# Designing an antibody against probable enoyl-CoA hydratase 1

The surface this antibody Fv covers on probable enoyl-CoA hydratase 1, from Alphaproteobacteria, spans a short strand, several helices and nearby loops, with acidic side chains beside a hydrophobic patch. All structures and binding effects described here come from computation, and none is an experimental finding.

Target sequence: MKRLPNTPPRLLFPDQLPALAGTELGRSAWHEIPQALIDDFAAINGDDQWIHVDTARADRERGGTIAHAFLVLSLMSAMTREIARYQGISHGFNYGFDQLRFTSPVPCGARIRLIETLASVERRQAGLLVRRNCVVEVENQERPAVVCDWLILLVTAA

Starting antibody: VH: QVQLVQSGAEVKKPGASVKVSCKASGYTSTSYYLNWMRQAPGQGLEWMGWIFNFLYLTTYADKFQGRVTFTLDTSISTAYMELSRLRSDDTAVYYCARLHDGSPKSKDYWGQGTLVTVSS VL: DVVMTQSPLSLPVTLGQPASISCRSSQSVVFINGQNKLHWYLQKPGQSPQLLIYLASNRYSGVPDRFSGSGSGTDFTLKISRVEAEDVGVYYCMQYNGLPYTFGQGTKLEIK

Here is the predicted structure of the unmutated complex.
């Protein structure tokens, strides 16, 4: 399935990356998190806690439901494609995270966006290990939903 | 004041394709499920599928799998439904809709409908 | 597929009298949180469907309080306590608990 972006992502080649260390790569668009998506995620991953899916109780007791932290984290995979596309590689592996924190809840209906800053690039035998400082912001909230370093291994030609 | 405004009526011959547009206006969510339904003359409502614009996920009812395609152009807040290899029993009013999802703050929006007539 | 069966399919009613429409699903429409993923719609002549009741029993914004929904699991009822001329149209139940989403056949309400 092809994505139709609002703003085209940056096209980044491995040899450009070291010079970009310390700079912001970009920001995704704002994306709303609807209850329908939260319900679908709950059905897939089995986390059916009332704070996510019991809209009547959550409205009464908390002012509304909240998205799963893991749903918000997983959506970074979609938002990162709005920021940058890595070229001249065989493929990329999602290598892991450092210092991952879920720093505030995301209310149902809130809008989120990803901001990525290139932190460092480390050469590995298979290619480049790229560290990105990531913040998932929530519109009109000072505290972000997610802060982390996100590592991807860009596998270059054999 | 969200509105879903659909493209105008179309007359098609059997074997052709039709592409119906659905433009969101007013304040709109950037991430939503957009459903497509149809209603043949004098008949009930039939769900065709949905597209989720943020993830570009699509689901098609089995009856339409292989003949229908949902697409989006987010730059103009417009969704499209294309139905191919038309036959006379595809004559219907086609609707786009954002359905209420159970949240107390959720809203239910339907387009005005697009009549597609398939005749030789 | 979840089959939604409405009865009656035709409902002539005298103005000011109550009306009741039944909707039965072939499978439970209860989501994992216990909510019934079932909506009721009215399609007035020449118009798009409009939502009346969401999650089986909640009146949508702007819907008059003469409309009420009840039921759970597989059996649901829409009631109009006092039918008015503006209530003429076709009523549909819709389930969205499972794919594909499915509608009942419709109940045509007419003033006799």

Residues are numbered sequentially along each chain, without an antibody numbering scheme. Each candidate is compared with the parent sequence, the best design up to that point.

## CDR-H1 and CDR-L1

What does heavy-chain Ser29Lys/Tyr33Phe with light-chain Gln35Arg do? It brings a large predicted loss. In the parent sequence, these positions hydrogen-bond to target Glu32, Asp40 and Thr55, respectively. Phenylalanine lacks tyrosine's bonding hydroxyl, but the candidate cannot be placed reliably, so the cause is uncertain.

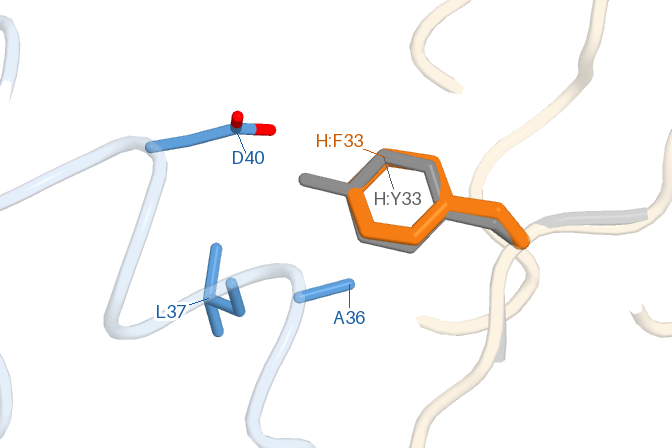
Heavy-chain Tyr33Phe is overlaid on the parent's pose, with the old side chain gray, the new one orange and target Ala36, Leu37 and Asp40 blue. In every panel, a dashed line is a polar contact in that particular model; some don't hold up in repeat predictions, and the text doesn't count them.

How does heavy-chain Ser31Arg/Tyr33Asp fare? It is predicted to be strongly deleterious. No dependable complex emerges. Arginine may crowd target His31 and Glu32, where serine fits, while aspartate may repel target Asp40.

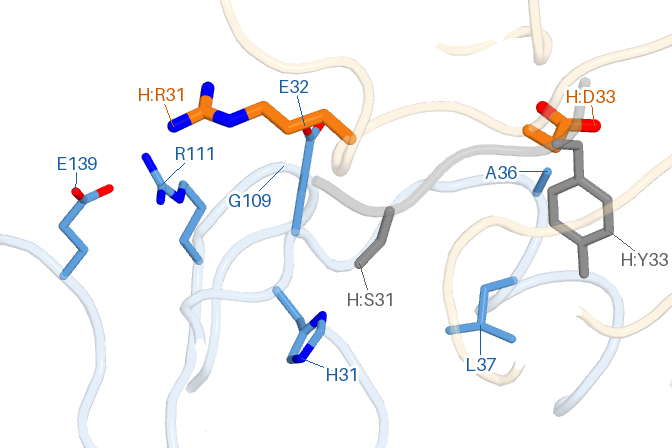
Heavy-chain Ser31Arg/Tyr33Asp is overlaid on the parent's pose near target His31, Glu32, Ala36 and Leu37.

What about heavy-chain Ser31Asp? The prediction is neutral, and the parent sequence stays. Aspartate keeps serine's hydrogen bonds to target His31 and the Glu32 backbone and adds packing against His31, suggesting that short polar side chains fit this strand.

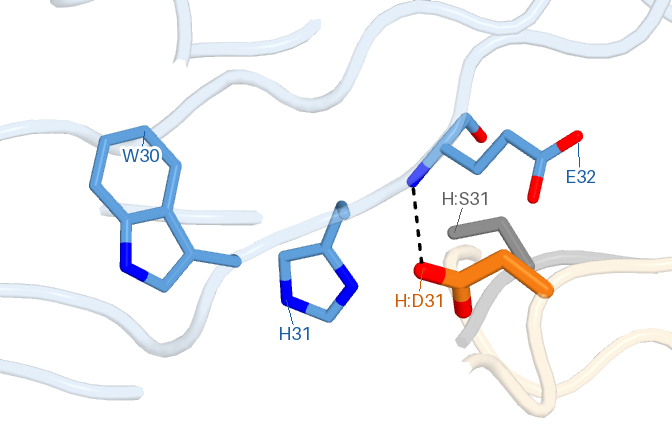
Heavy-chain Ser31Asp is shown with target Trp30, His31 and Glu32.

What happens with light-chain Gln35Arg alone? It gives a predicted gain and is carried forward. The hydrogen bond to target Thr55 gives way to a salt bridge with Asp39 and a bond to the Val53 backbone. Arginine's reach and charge plausibly suit this acidic area, which points to the heavy-chain substitutions as the first candidate's problem.

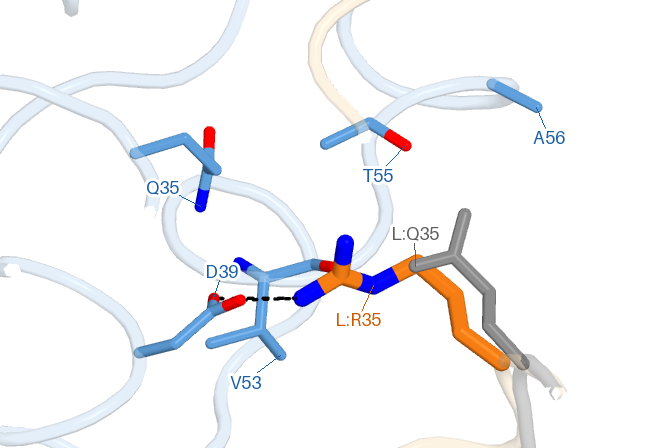
Light-chain Gln35Arg appears beside target Asp39, Val53 and Thr55.

What is the effect of heavy-chain Thr30Val/Ser31Arg? A large loss is predicted, and the binding geometry is unresolved. The original residues hydrogen-bond to the target backbone at Trp30 and Glu32. Valine has no hydroxyl to offer, and arginine may again be too bulky.

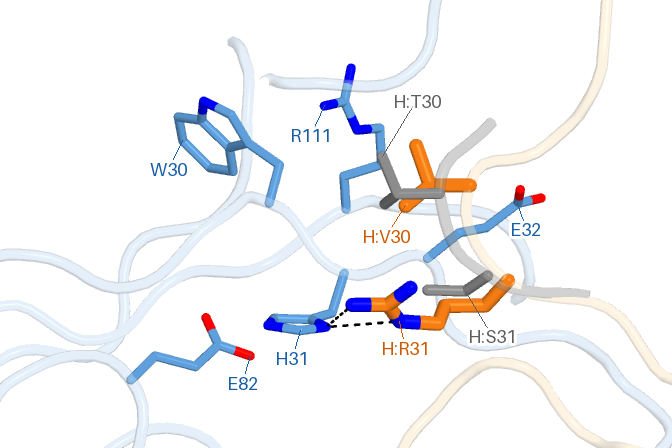
Heavy-chain Thr30Val/Ser31Arg is drawn with target Trp30, His31 and Glu32.

How does light-chain Ile32Arg compare? It is predicted to be neutral and is not kept. Isoleucine rests against target Ala42 and Asp48, whereas arginine forms a salt bridge with Asp48 but leaves Ala42. The two effects may cancel.

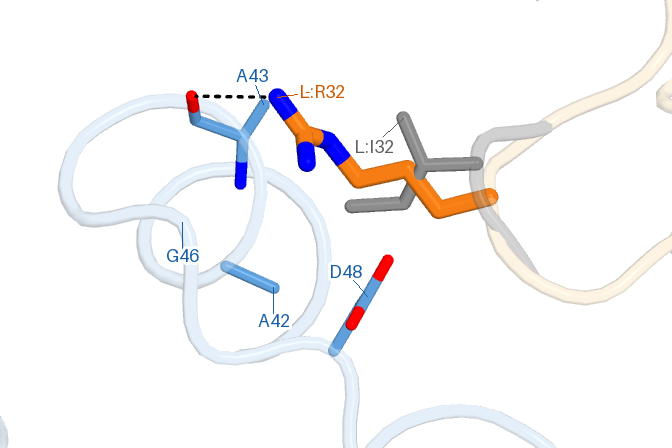
Light-chain Ile32Arg is shown near target Ala42, Ala43 and Asp48.

## CDR-H2 and the CDR1 loops

What comes of heavy-chain Tyr56Arg with light-chain Arg35Tyr/Lys37Arg? The combination is predicted to be beneficial and becomes the parent sequence. Light-chain Tyr35 trades arginine's contacts with target Asp39 and Val53 for packing and a hydrogen bond at Asp54, while light-chain Arg37 preserves lysine's salt bridge to Asp39. Heavy-chain Arg56 only grazes the target's N-terminus, replacing a tyrosine that has no stable contact in this parent.

Elsewhere, heavy-chain Lys105 gains a salt bridge to target Asp59, and heavy-chain Tyr33 and Asp101 lose hydrogen bonds. Engaging more of the acidic surface may help, but no single substitution can take the credit.

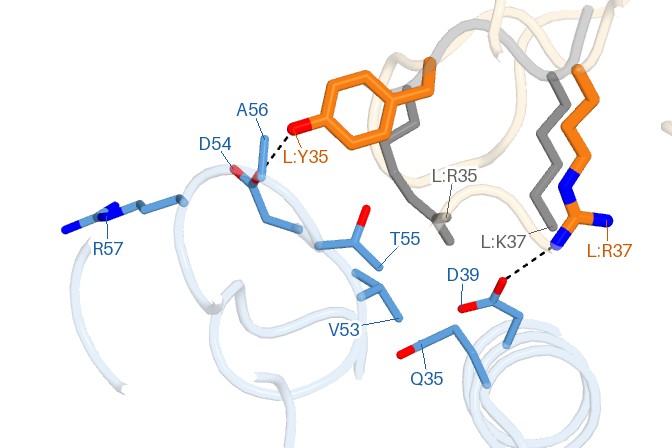
Light-chain Arg35Tyr/Lys37Arg appears with target Asp39, Val53 and Asp54.

Where does heavy-chain Tyr33His/Ile51Val/Arg56Ile lead? It leads to a large predicted loss. His33 only brushes target Ala36, against which tyrosine packs, and position 51 makes no lasting contact either way. Ile56 adds packing along target Met1, Lys2 and Arg3, so extra contact with that tail does not ensure a better design.

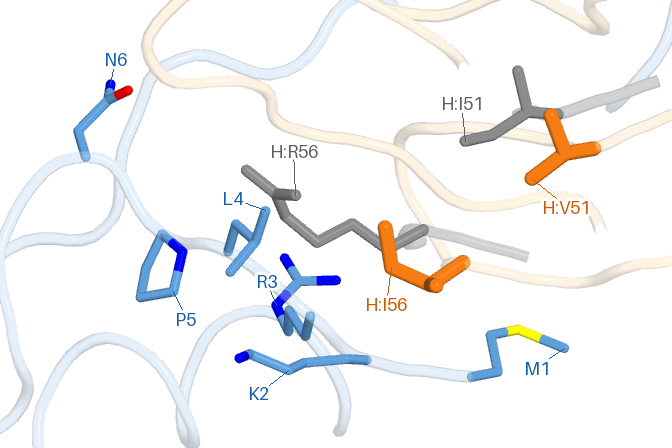
Heavy-chain Ile51Val/Arg56Ile is drawn with target Met1 through Asn6.

What does light-chain Ile32Arg do in this parent sequence? Here it is predicted to be deleterious. Arginine again exchanges packing against target Ala42 for a salt bridge with Asp48. The contacts do not explain why the same trade now costs more.

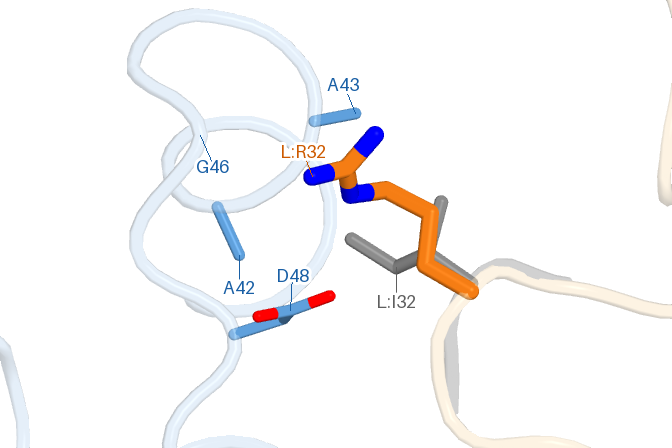
Light-chain Ile32Arg is pictured with target Ala42, Ala43 and Asp48.

How about heavy-chain Arg56Phe with light-chain Tyr35Gln? The predicted loss is large. Phe56 lies against target Arg3, while Gln35 gives up tyrosine's hold on target Asp54 and scarcely reaches Thr55. Heavy-chain Lys105 also loses its bond to the target Gly63 backbone. Either substitution could be responsible.

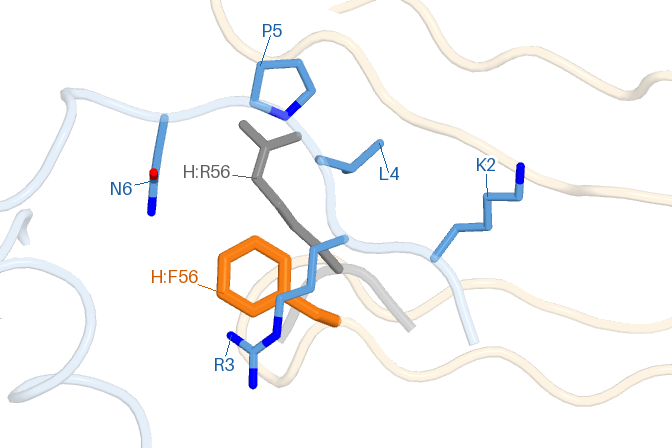
Heavy-chain Arg56Phe is shown by target Arg3, Leu4 and Pro5.

Does heavy-chain Leu57Asp make a difference? It is predicted to be strongly deleterious. Neither residue holds a target contact, so the interface offers no direct explanation. Replacing a hydrophobic side chain with a charge might disturb the shape of CDR-H2.

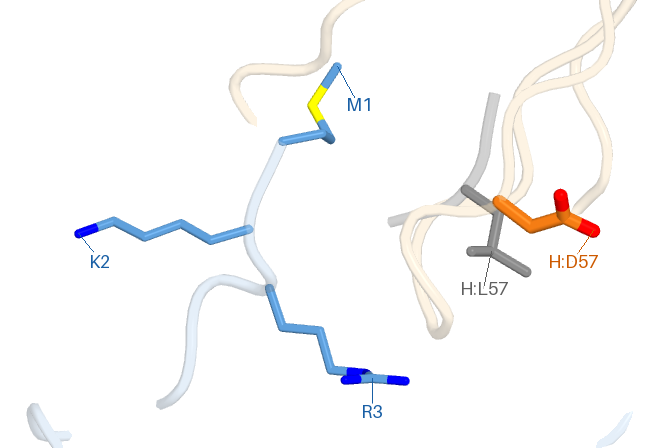
Heavy-chain Leu57Asp is drawn with target Met1, Lys2 and Arg3.

What follows from heavy-chain Ser29Met/Ser31Asp? The pair yields a predicted gain, and both substitutions are kept. Position 29 has no persistent contact before or after. Asp31 retains serine's contacts with target Glu32 and adds packing and a hydrogen bond at His31.

The antibody also shifts, bringing heavy-chain Tyr32 onto target Glu32 and Pro34 as heavy-chain Phe52 leaves Pro34. Because Ser31Asp alone is neutral in the starting design, the benefit may depend on Met29 or on the intervening substitutions.

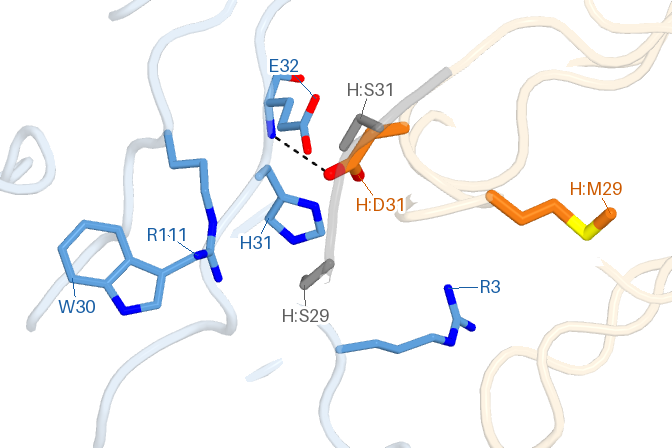
Heavy-chain Ser29Met/Ser31Asp appears near target Trp30, His31 and Glu32.

## CDR-H3 and the surrounding loops

How does heavy-chain Phe52Leu/Lys105Arg with light-chain Tyr35Asn perform? Essentially no change is predicted, so the parent sequence stands. Leu52 loosens contact with target Leu37, which heavy-chain Leu55 picks up. Arg105 keeps the salt bridge to target Asp59 but loses the Gly63 bond, and Asn35 loses tyrosine's contacts with target Asp54 and Ala56. Those contacts seem dispensable, at least in this combination.

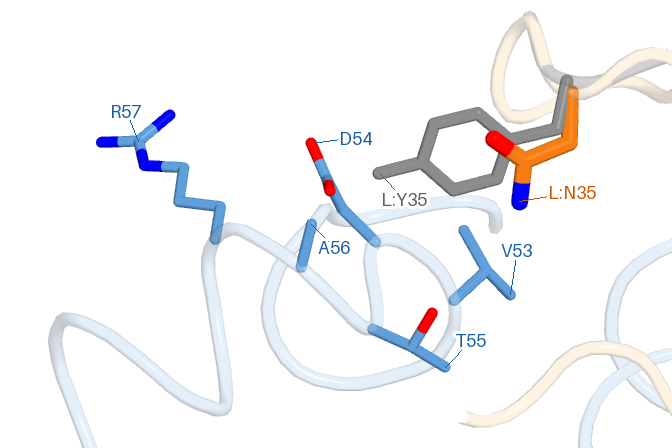
Light-chain Tyr35Asn is shown with target Asp54, Thr55 and Ala56.

What if heavy-chain Tyr32Ile accompanies light-chain Ile32Arg? The result is a predicted loss. The heavy-chain isoleucine drops tyrosine's contacts with target Glu32 and Pro34, and the light-chain arginine again forfeits target Ala42 while pairing with Asp48. Both may contribute.

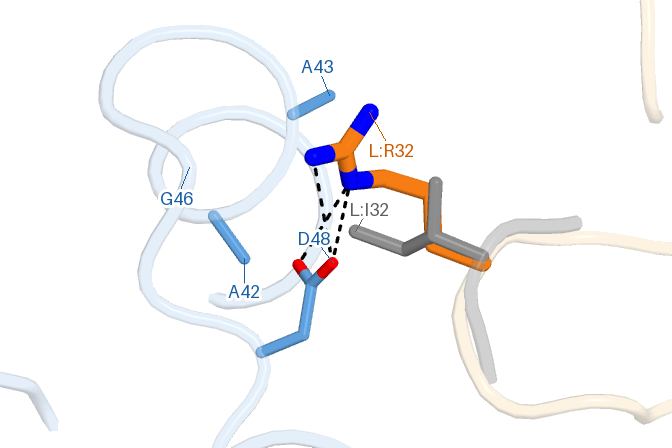
Light-chain Ile32Arg appears alongside target Ala42, Ala43 and Asp48.

What does heavy-chain Arg56Asp/Asp101Phe/Lys105Asn bring? A large loss is predicted, with no trustworthy placement of the antibody. In the parent sequence, Arg56 lies against the like-charged target Arg81, Asp101 bonds to the target Ala36 backbone, and Lys105 pairs with target Asp59. Losing those CDR-H3 interactions may outweigh any relief from repulsion.

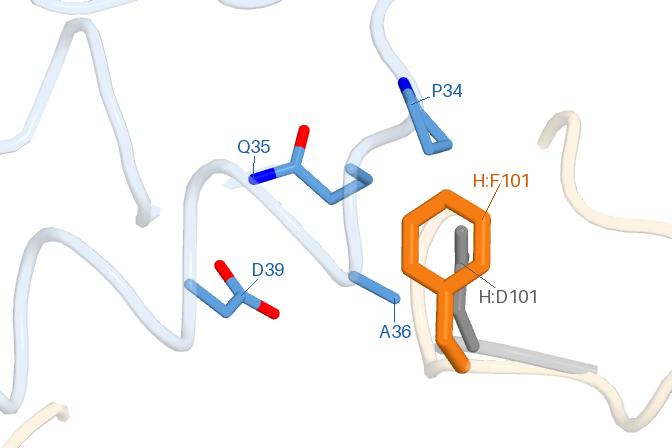
Heavy-chain Asp101Phe is overlaid on the parent's pose near target Gln35, Ala36 and Asp39.

## The whole interface

The best design carries heavy-chain Ser29Met/Ser31Asp/Tyr56Arg and light-chain Gln35Tyr/Lys37Arg. It shows a large predicted gain over the start, with a confidently modelled interface.

Its sequence: VH: QVQLVQSGAEVKKPGASVKVSCKASGYTMTDYYLNWMRQAPGQGLEWMGWIFNFLRLTTYADKFQGRVTFTLDTSISTAYMELSRLRSDDTAVYYCARLHDGSPKSKDYWGQGTLVTVSS VL: DVVMTQSPLSLPVTLGQPASISCRSSQSVVFINGYNRLHWYLQKPGQSPQLLIYLASNRYSGVPDRFSGSGSGTDFTLKISRVEAEDVGVYYCMQYNGLPYTFGQGTKLEIK

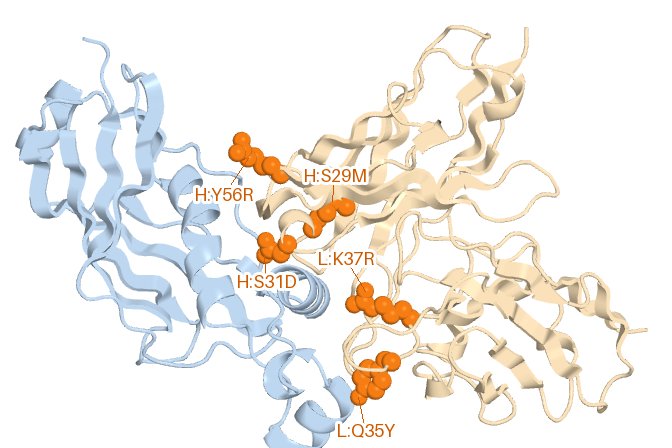
The whole complex shows the target in pale blue, the antibody in pale orange and the side chains that differ from the start as orange spheres.

What does this target want from a binder? Along its His31 and Glu32 strand, the predictions favor a short polar residue at heavy-chain 31, followed by tyrosines at 32 and 33 that reach target Pro34, Ala36 and Asp40. Hydrophobic heavy-chain residues at 52, 54 and 55 cover target Leu37, Leu75, Ala78 and Met79, although 54 and 55 are never varied.

Across the acidic surface, the favored design places positive charges at light-chain 37 and heavy-chain 105, opposite target Asp39 and Asp59. Light-chain Phe31 and Ile32 supply nonpolar packing around target Ala42 and Ala43, while light-chain 35 accepts more than one hydrogen-bonding side chain.

The predictions argue against aspartate at heavy-chain 57 and show no advantage for arginine at light-chain 32, despite its salt bridge. With less certainty, since the evidence comes from combined substitutions, they also disfavor arginine at heavy-chain 31, replacing heavy-chain Tyr33, and removing the charges of heavy-chain Asp101 and Lys105.